# Side-chain requirements of a minibinder against a Planctomycetota phosphoesterase

A phenylalanine on one of the target's helices stood out at the binding site, where its ring adjoined a threonine, a valine and a proline. A second helical stretch offered glycines, an alanine and aliphatic side chains, and arginines and an asparagine added polar groups. The target was a phosphoesterase from Planctomycetota, possibly a single domain of it, and the binder was an 80-residue minibinder. All structures and binding effects described here were computed, and none was measured.

Target sequence: MRIGIFADTHDHLDNLRLAVERFNREQVELVLFAGDLVSTFAVPPLRKLQMPIIACFGDNEGNKVGLLAGFGLLKGKLAEAPVFWTTDDGTRFVITHMKRQLRGLTEEYDVAIFGHTHKPRIERDEAGRLLINPGETSGWTFGRPTIVLFDTTTRHAEVVDLLVPTATQPAP

Starting binder sequence: SKIKEFVKKAKEWAESLGIDTKNLTFQELLDVAVFYMVDEGIDLKKAKEFLKEIQEEYGSESYKKLTEKYLEFLEELYNQ

Backbone model:
């Protein structure tokens, strides 16, 4: 099952549109979002997703009621972290915003998704569980807007840069 | 009234999504209303009329600029 993963859009609506466009082009079957969507102005771009979204809040949502209502127009879920989701192939996800929110969890999971640091990382913990930070879709902090494409069958995760500067990389 | 009945339905819709509607701010009421209008498939012209009526019934002079911003947001939501 192909999964799109992103976080920390922080109202960078142009880069949010790029992420949505990429997930649609890659034909991912589900999108996971690890918080910091911020405002309801993210809802129109998200409505263009061709697949369901499962999301948690981060620590910078200014209008949680509005975002919950806006998700009523989407195929998916928005809730306070942690959010547990098992895909049809039995892959168990936990979605948080901060890595520390994984502490003390009794629920079993294969893959943990989180954001907050704005730095993309793919790691395994001592139990062999996969830990994925997709980085920042905004690009505000480090100038590198990213998403992750993940395959549940192979457990392969790929960090994808959303920007390919046309002016600085001319085709032959 | 017609607008009070509309707002009641919008709140019921929001509650079906797990939202507590007892103490909405004015901006939260606008959000619930505009997303309900889109979900219900209300014609854009009528949706704008309802939004102006919400401002008249539930808003104040200090919220007029916010409501104008939400009229623009409503147009964006309908241009999907």
């Amino acid at each position: 099952m192909r999964i799109g993963i992103f976080a920390d859009t922080h109202d960078h609506l142009d880069n949010l549109r790029l992420a949505v466009e990429r997930f649609n082009r890659e034909q991912v079957e589900l999108v996971l979002f690890a918080g910091d969507l911020v405002s309801t102005f993210a809802v129109p771009p998200l409505r263009k997703l061709q697949m369901p979204i499962i999301a948690c809040f981060g620590d910078n949502e200014g209008n949680k009621v509005g975002l919950l209502a806006g998700f009523g127009l989407l195929k998916g879920k928005l809730a306070e972290a942690p959010v547990f989701w098992t895909t049809d192939d039995g892959t168990r996800f936990v979605i948080t915003h901060m890595k520390r929110q994984l502490r003390g969890l009794t629920e079993e999971y294969d893959v943990a998704i989180f954001g907050h640091t704005h730095k993309p990382r793919i790691e395994r913990d001592e139990a062999g569980r996969l830990l994925i930070n997709p980085g920042e879709t905004s690009g505000w902090t480090f100038g590198r807007p990213t998403i992750v494409l993940f395959d549940t069958t192979t457990r392969h995760a790929e960090v994808v840069d959303l920007l390919v500067p046309t002016a600085t990389q001319p085709a032959p | 009234s017609k607008i009070k009945e509309f707002v009641k339905k919008a709140k019921e819709w929001a509650e079906s999504l797990g939202i507590d509607t007892k103490n909405l701010t004015f901006q939260e009421l606008l959000d619930v209303a505009v997303f309900y209008m889109v979900d219900e498939g209300i014609d854009l012209k009528k949706a704008k009329e309802f939004l102006k009526e919400i401002q008249e019934e539930y808003g104040s002079e200090s919220y007029k600029k916010l409501t104008e911003k939400y009229l623009e947001f409503l147009e964006e939501l309908y241009n999907q």

In the starting model, the binder's helix 1 and the following loop lay against target residues between Val65 and Gly72. Helix 2 placed Phe35 across both target helices, while helix 4 ran along the target's Phe41, Pro44 and Arg47. Each trial mutated the incumbent, the best design up to that point, and was compared with it.

## 1. Ile19Met

Ile19Met ranked far worse, and the starting design remained the incumbent. In this binder loop, both isoleucine and methionine rested on the target's Val65, Leu68 and Ala69, so the contacts did not explain the result. Branched isoleucine may have fitted the patch more snugly than a flexible methionine could.

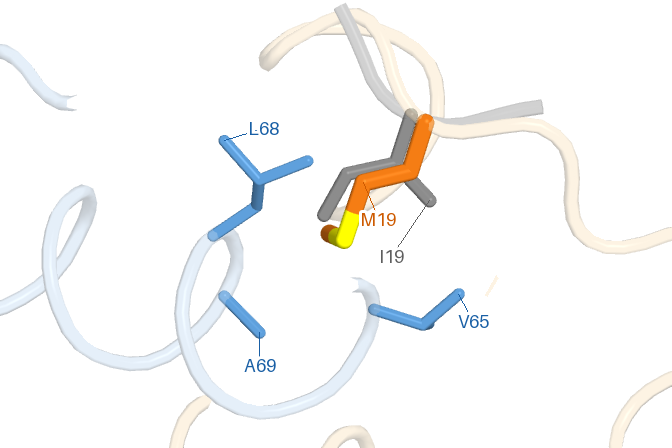
Ile19Met beside target Val65, Leu68 and Ala69, with the old side chain gray, the new one orange and the target's residues blue. The close-ups each come from a single predicted structure, whose polar contacts are dashed; a bond that most other predictions lack is treated as absent in the text.

## 2. Asp31Ser

With Asp31Ser, predicted affinity rose, and the mutant became the incumbent. Serine kept this helix 2 position's hydrogen bond to target Asn63 but no longer touched Gly66. Elsewhere, binder Tyr70 gained a hydrogen bond to target Thr40 and contact with Phe41, and binder Gln80 bonded to the backbone of target Pro44. A small, neutral side chain plausibly preserved the bond without the cost of partly burying a charge.

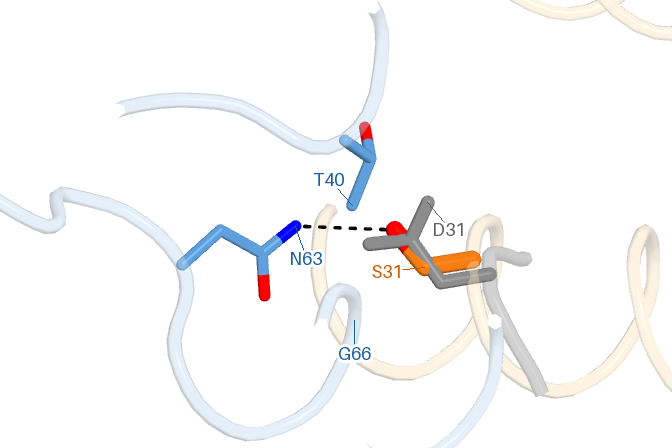
Asp31Ser with target Thr40, Asn63 and Gly66.

## 3. Gln27Glu

The Gln27Glu mutant was predicted to bind more tightly and was carried forward. Both side chains, on helix 2, only grazed target Asn63. The added negative charge may have acted at longer range or within the binder, but no new contact accounted for the gain.

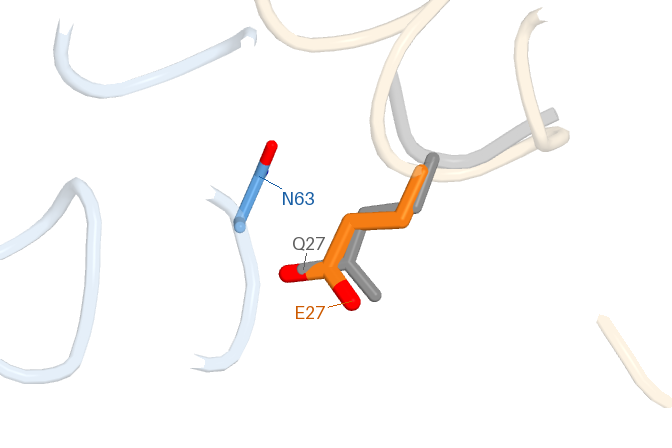
Gln27Glu near target Asn63.

## 4. Met37Ser+Phe73Leu

Met37Ser+Phe73Leu ranked better, and both mutations entered the incumbent. Position 37, on helix 2, had no lasting target contact in either form. On helix 4, leucine retained phenylalanine's contacts with target Phe41 and Pro44 but gave up Thr40. Binder Tyr70 gained a hydrogen bond to target Asn63, while binder Leu24 and Gln80 lost contact with target Val65 and Arg47, respectively. The smaller leucine may have let the helix settle more easily, although the trial could not divide the credit.

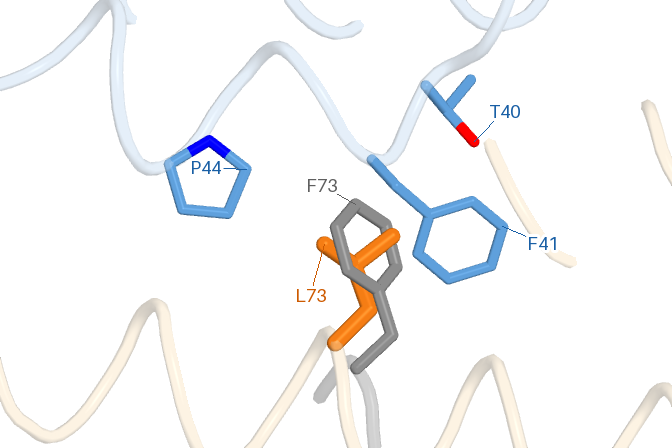
Phe73Leu against target Thr40, Phe41 and Pro44.

## 5. Phe35Trp+Leu73Asn

Predicted binding was reduced by Phe35Trp+Leu73Asn, and the pair was discarded. Tryptophan kept phenylalanine's contacts with target Thr40, Val43, Ala69, Gly70 and Leu73, adding a hydrogen bond to the Gly66 backbone. Asparagine still met target Phe41 and Pro44, but set a polar amide against nonpolar rings. Binder Ile19, Tyr70 and Gln80 each lost an interaction. Either the bulkier ring or the amide could have been responsible.

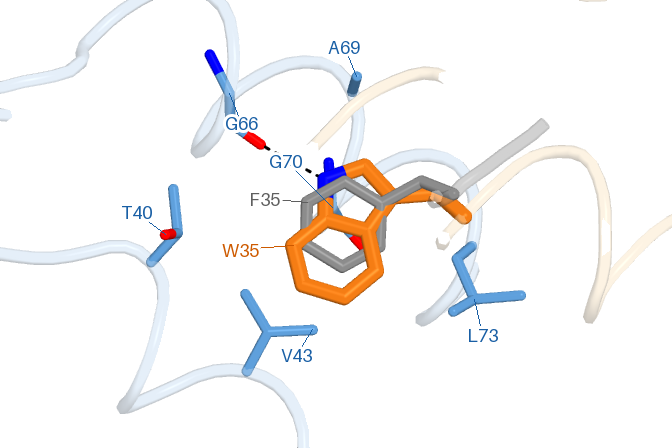
Phe35Trp among target Thr40, Val43, Gly66, Ala69, Gly70 and Leu73.

## 6. Leu73Tyr

Leu73Tyr caused a large fall in predicted affinity and was not kept. Tyrosine touched target Thr40 as well as Phe41 and Pro44, and hydrogen-bonded to the Thr40 backbone, while binder Tyr70 lost its bond to target Asn63. The extra contacts evidently brought no net benefit, which suggested that this spot suited a compact aliphatic side chain better than a large ring.

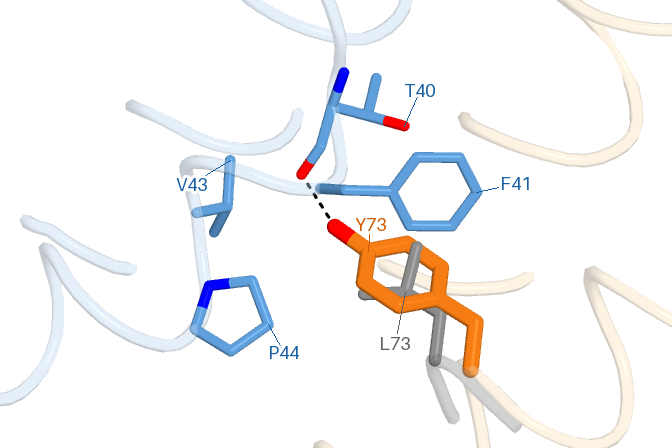
Leu73Tyr with target Thr40, Phe41, Val43 and Pro44.

## 7. Ser60Thr

Ser60Thr left predicted binding essentially unchanged, so the incumbent stood. Neither residue in this binder loop made steady contact with the target, leaving the added methyl group little to act on.

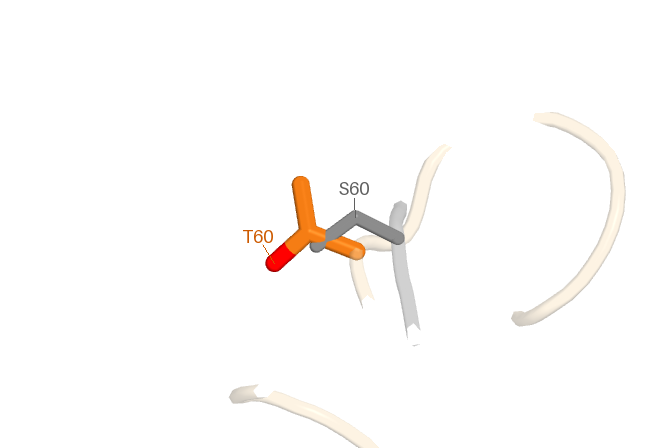
Ser60Thr, with no target residue close enough to be drawn.

## 8. Tyr70Asp

The Tyr70Asp mutant ranked about level with the incumbent and did not replace it. On helix 4, tyrosine had hydrogen-bonded to target Thr40 and Asn63 and leaned on Phe41. The shorter aspartate held none of these contacts, though binder Glu27 now met target Asn63. Tyrosine's interactions therefore appeared dispensable, weakening them as an explanation for the earlier outcomes.

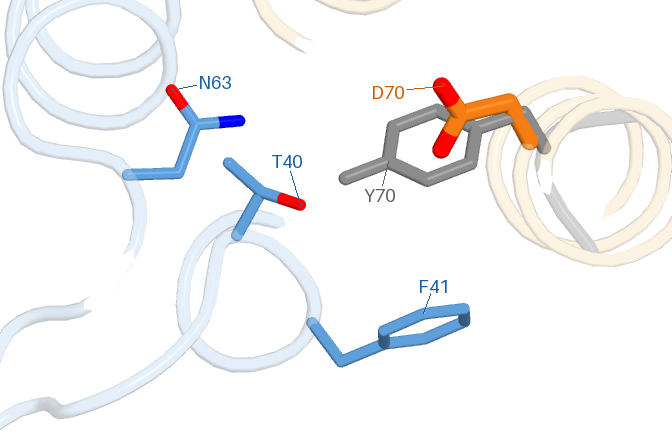
Tyr70Asp near target Thr40, Phe41 and Asn63.

## 9. Ser31Asp+Leu73Phe

Ser31Asp+Leu73Phe, which restored two starting residues, was predicted to bind much more weakly and was set aside. Aspartate hydrogen-bonded to target Thr40 and Asn63 and touched Gly66, phenylalanine added Thr40 to leucine's contacts, and binder Tyr70 lost its three target partners. The mutations were not separated here, but the result agreed with trials 2 and 6 in suggesting that larger side chains crowded the region around target Thr40.

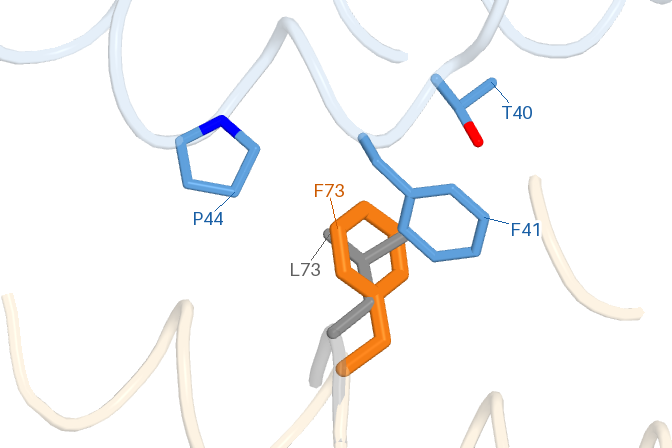
Leu73Phe against target Thr40, Phe41 and Pro44.

## 10. Val32Phe

Predicted affinity held roughly steady with Val32Phe, and valine was retained. The ring reached from helix 2 onto target Val65 and Ala69, which valine had only brushed, and binder Glu27 gained contact with target Asn63. However, binder Ile19 lost target Val65, and binder Leu77 lost target Arg47. The gains and losses may have cancelled.

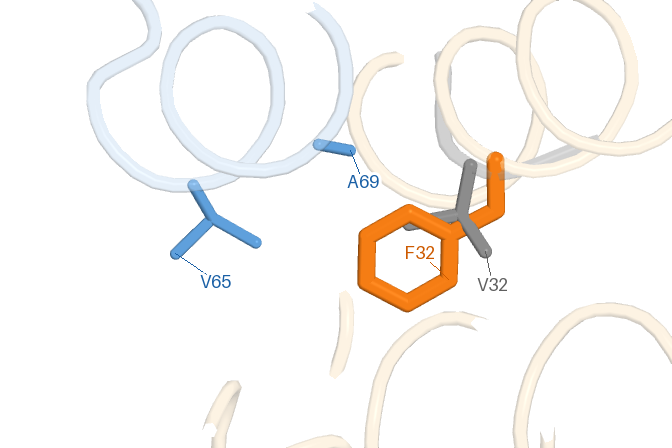
Val32Phe beside target Val65 and Ala69.

## 11. Asp39Ser

Asp39Ser made no clear difference to predicted binding and was not adopted. Aspartate on helix 2 had rested against target Leu73, which serine scarcely reached. A carboxylate is a poor partner for leucine, so that contact probably contributed little.

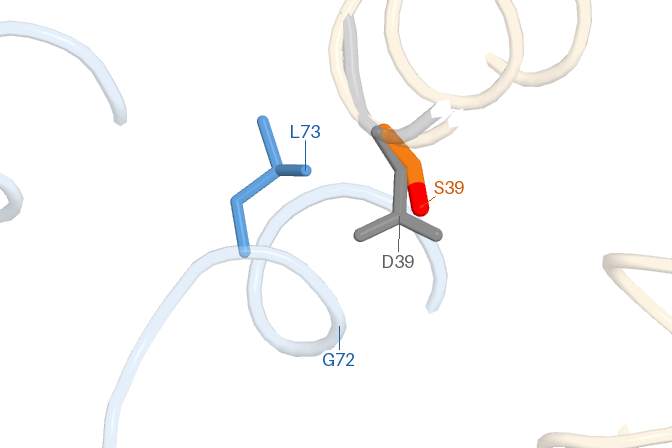
Asp39Ser near target Gly72 and Leu73.

## 12. Trp13Val+Leu77Glu

Trp13Val+Leu77Glu ranked worse, leaving the incumbent in place. On helix 1, valine touched target Val65 and Leu68 instead of tryptophan's partner, Ala69. Nearby contacts shifted too: binder Leu17 moved from target Gly72 to Leu68, and binder Ile19 lost target Val65 and Leu68. On helix 4, glutamate kept the contact with target Pro44 and the backbone hydrogen bond to Arg47, but exchanged packing on that arginine for a salt bridge. Lost hydrophobic packing at either site may have outweighed the new ion pair.

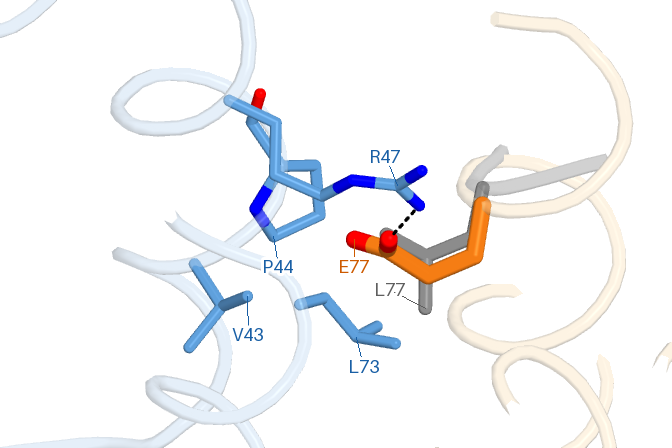
Leu77Glu with target Val43, Pro44, Arg47 and Leu73.

## 13. Glu27Ala+Glu76Arg

Predicted affinity fell with Glu27Ala+Glu76Arg, and neither mutation was kept. Alanine, like glutamate, made only glancing contact with target Asn63. On helix 4, arginine touched target Phe41 and Pro44, but replaced a salt bridge to target Arg17 with two positive charges close together. Binder Tyr70 and Leu77 also lost contacts. Repulsion was a plausible cause, though removing the glutamate favored in trial 3 could also have mattered.

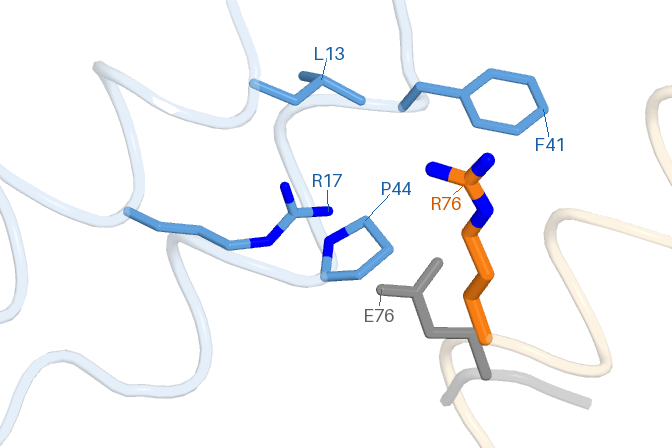
Glu76Arg with target Leu13, Arg17, Phe41 and Pro44.

## 14. Tyr70Phe

Tyr70Phe was predicted to bind about as tightly as the incumbent, which was retained. Without the hydroxyl, the side chain lost both hydrogen bonds and merely skimmed target Thr40 and Asn63. Its packing on Phe41 also lapsed, while binder Glu27 gained contact with target Asn63. As with aspartate, the result implied that these bonds added little.

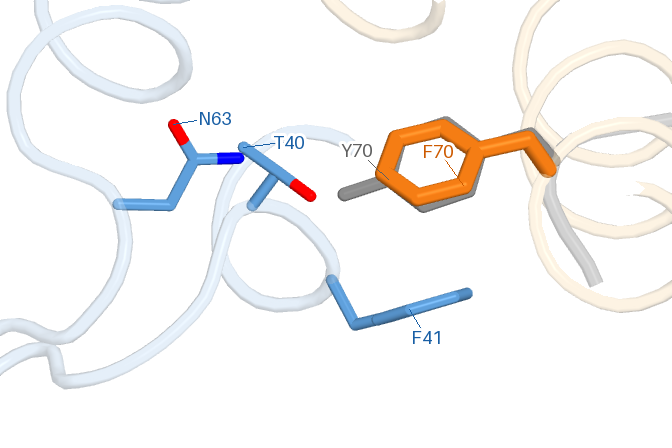
Tyr70Phe near target Thr40, Phe41 and Asn63.

## 15. Leu17Met+Lys69Gln

Leu17Met+Lys69Gln ranked much like the incumbent and was not carried forward. On helix 1, leucine's packing on target Gly72 gave way to faint methionine contacts with Ala69 and Gly72. On helix 4, glutamine lay against target Phe41 as lysine had, suggesting that this contact did not need a positive charge.

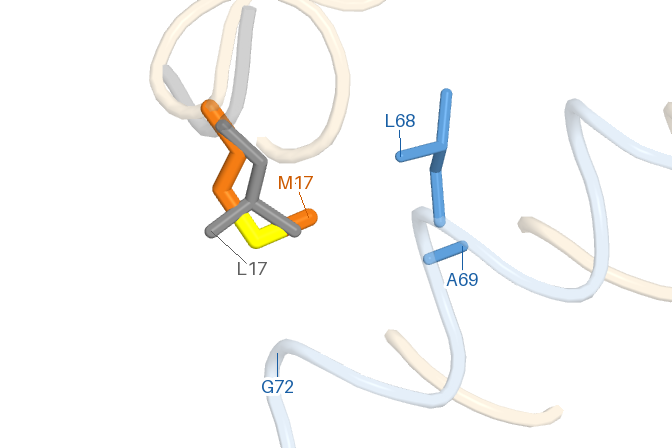
Leu17Met near target Leu68, Ala69 and Gly72.

## What the predictions favored

The best design was the incumbent from trial 4, carrying Gln27Glu+Asp31Ser+Met37Ser+Phe73Leu. It ranked far better than the start, and its interface was predicted with confidence.

Final binder sequence: SKIKEFVKKAKEWAESLGIDTKNLTFEELLSVAVFYSVDEGIDLKKAKEFLKEIQEEYGSESYKKLTEKYLELLEELYNQ

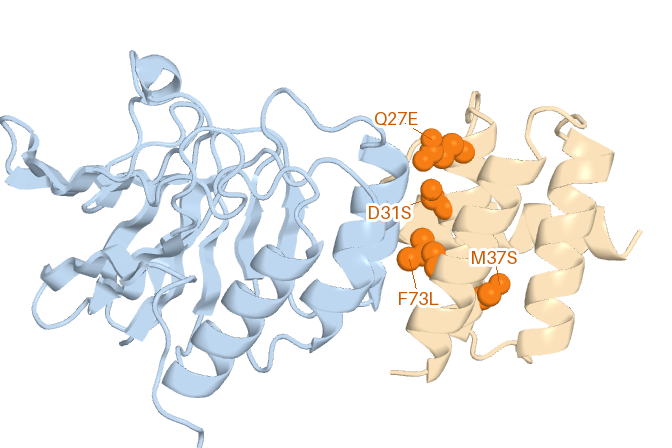
The final complex, with the target pale blue, the binder pale orange and the side chains that differ from the start shown as orange spheres.

The predictions favored well-fitted hydrophobic side chains: a branched isoleucine at binder position 19 on target Val65, Leu68 and Ala69, and a compact leucine at binder position 73 on target Phe41 and Pro44. Binder Phe35 spanned both target helices, Trp13 covered target Ala69, and Leu77 lay on target Pro44 and Arg47. These three were changed only in pairs that ranked worse, so their individual value remained uncertain.

Among polar residues, the models preferred a small, neutral hydrogen-bond partner at binder position 31 for target Asn63, and glutamate at position 27. An acid at binder position 76 appeared to suit target Arg17. Binder positions 32, 39, 60 and 70, and 17 and 69 together, tolerated the substitutions tried.

The predictions argued against methionine at binder position 19, aspartate at 31, a large ring at 73 and, less certainly, a positive charge facing target Arg17. On this surface, extra hydrogen bonds were a poor guide to predicted affinity, and side-chain fit appeared to matter more.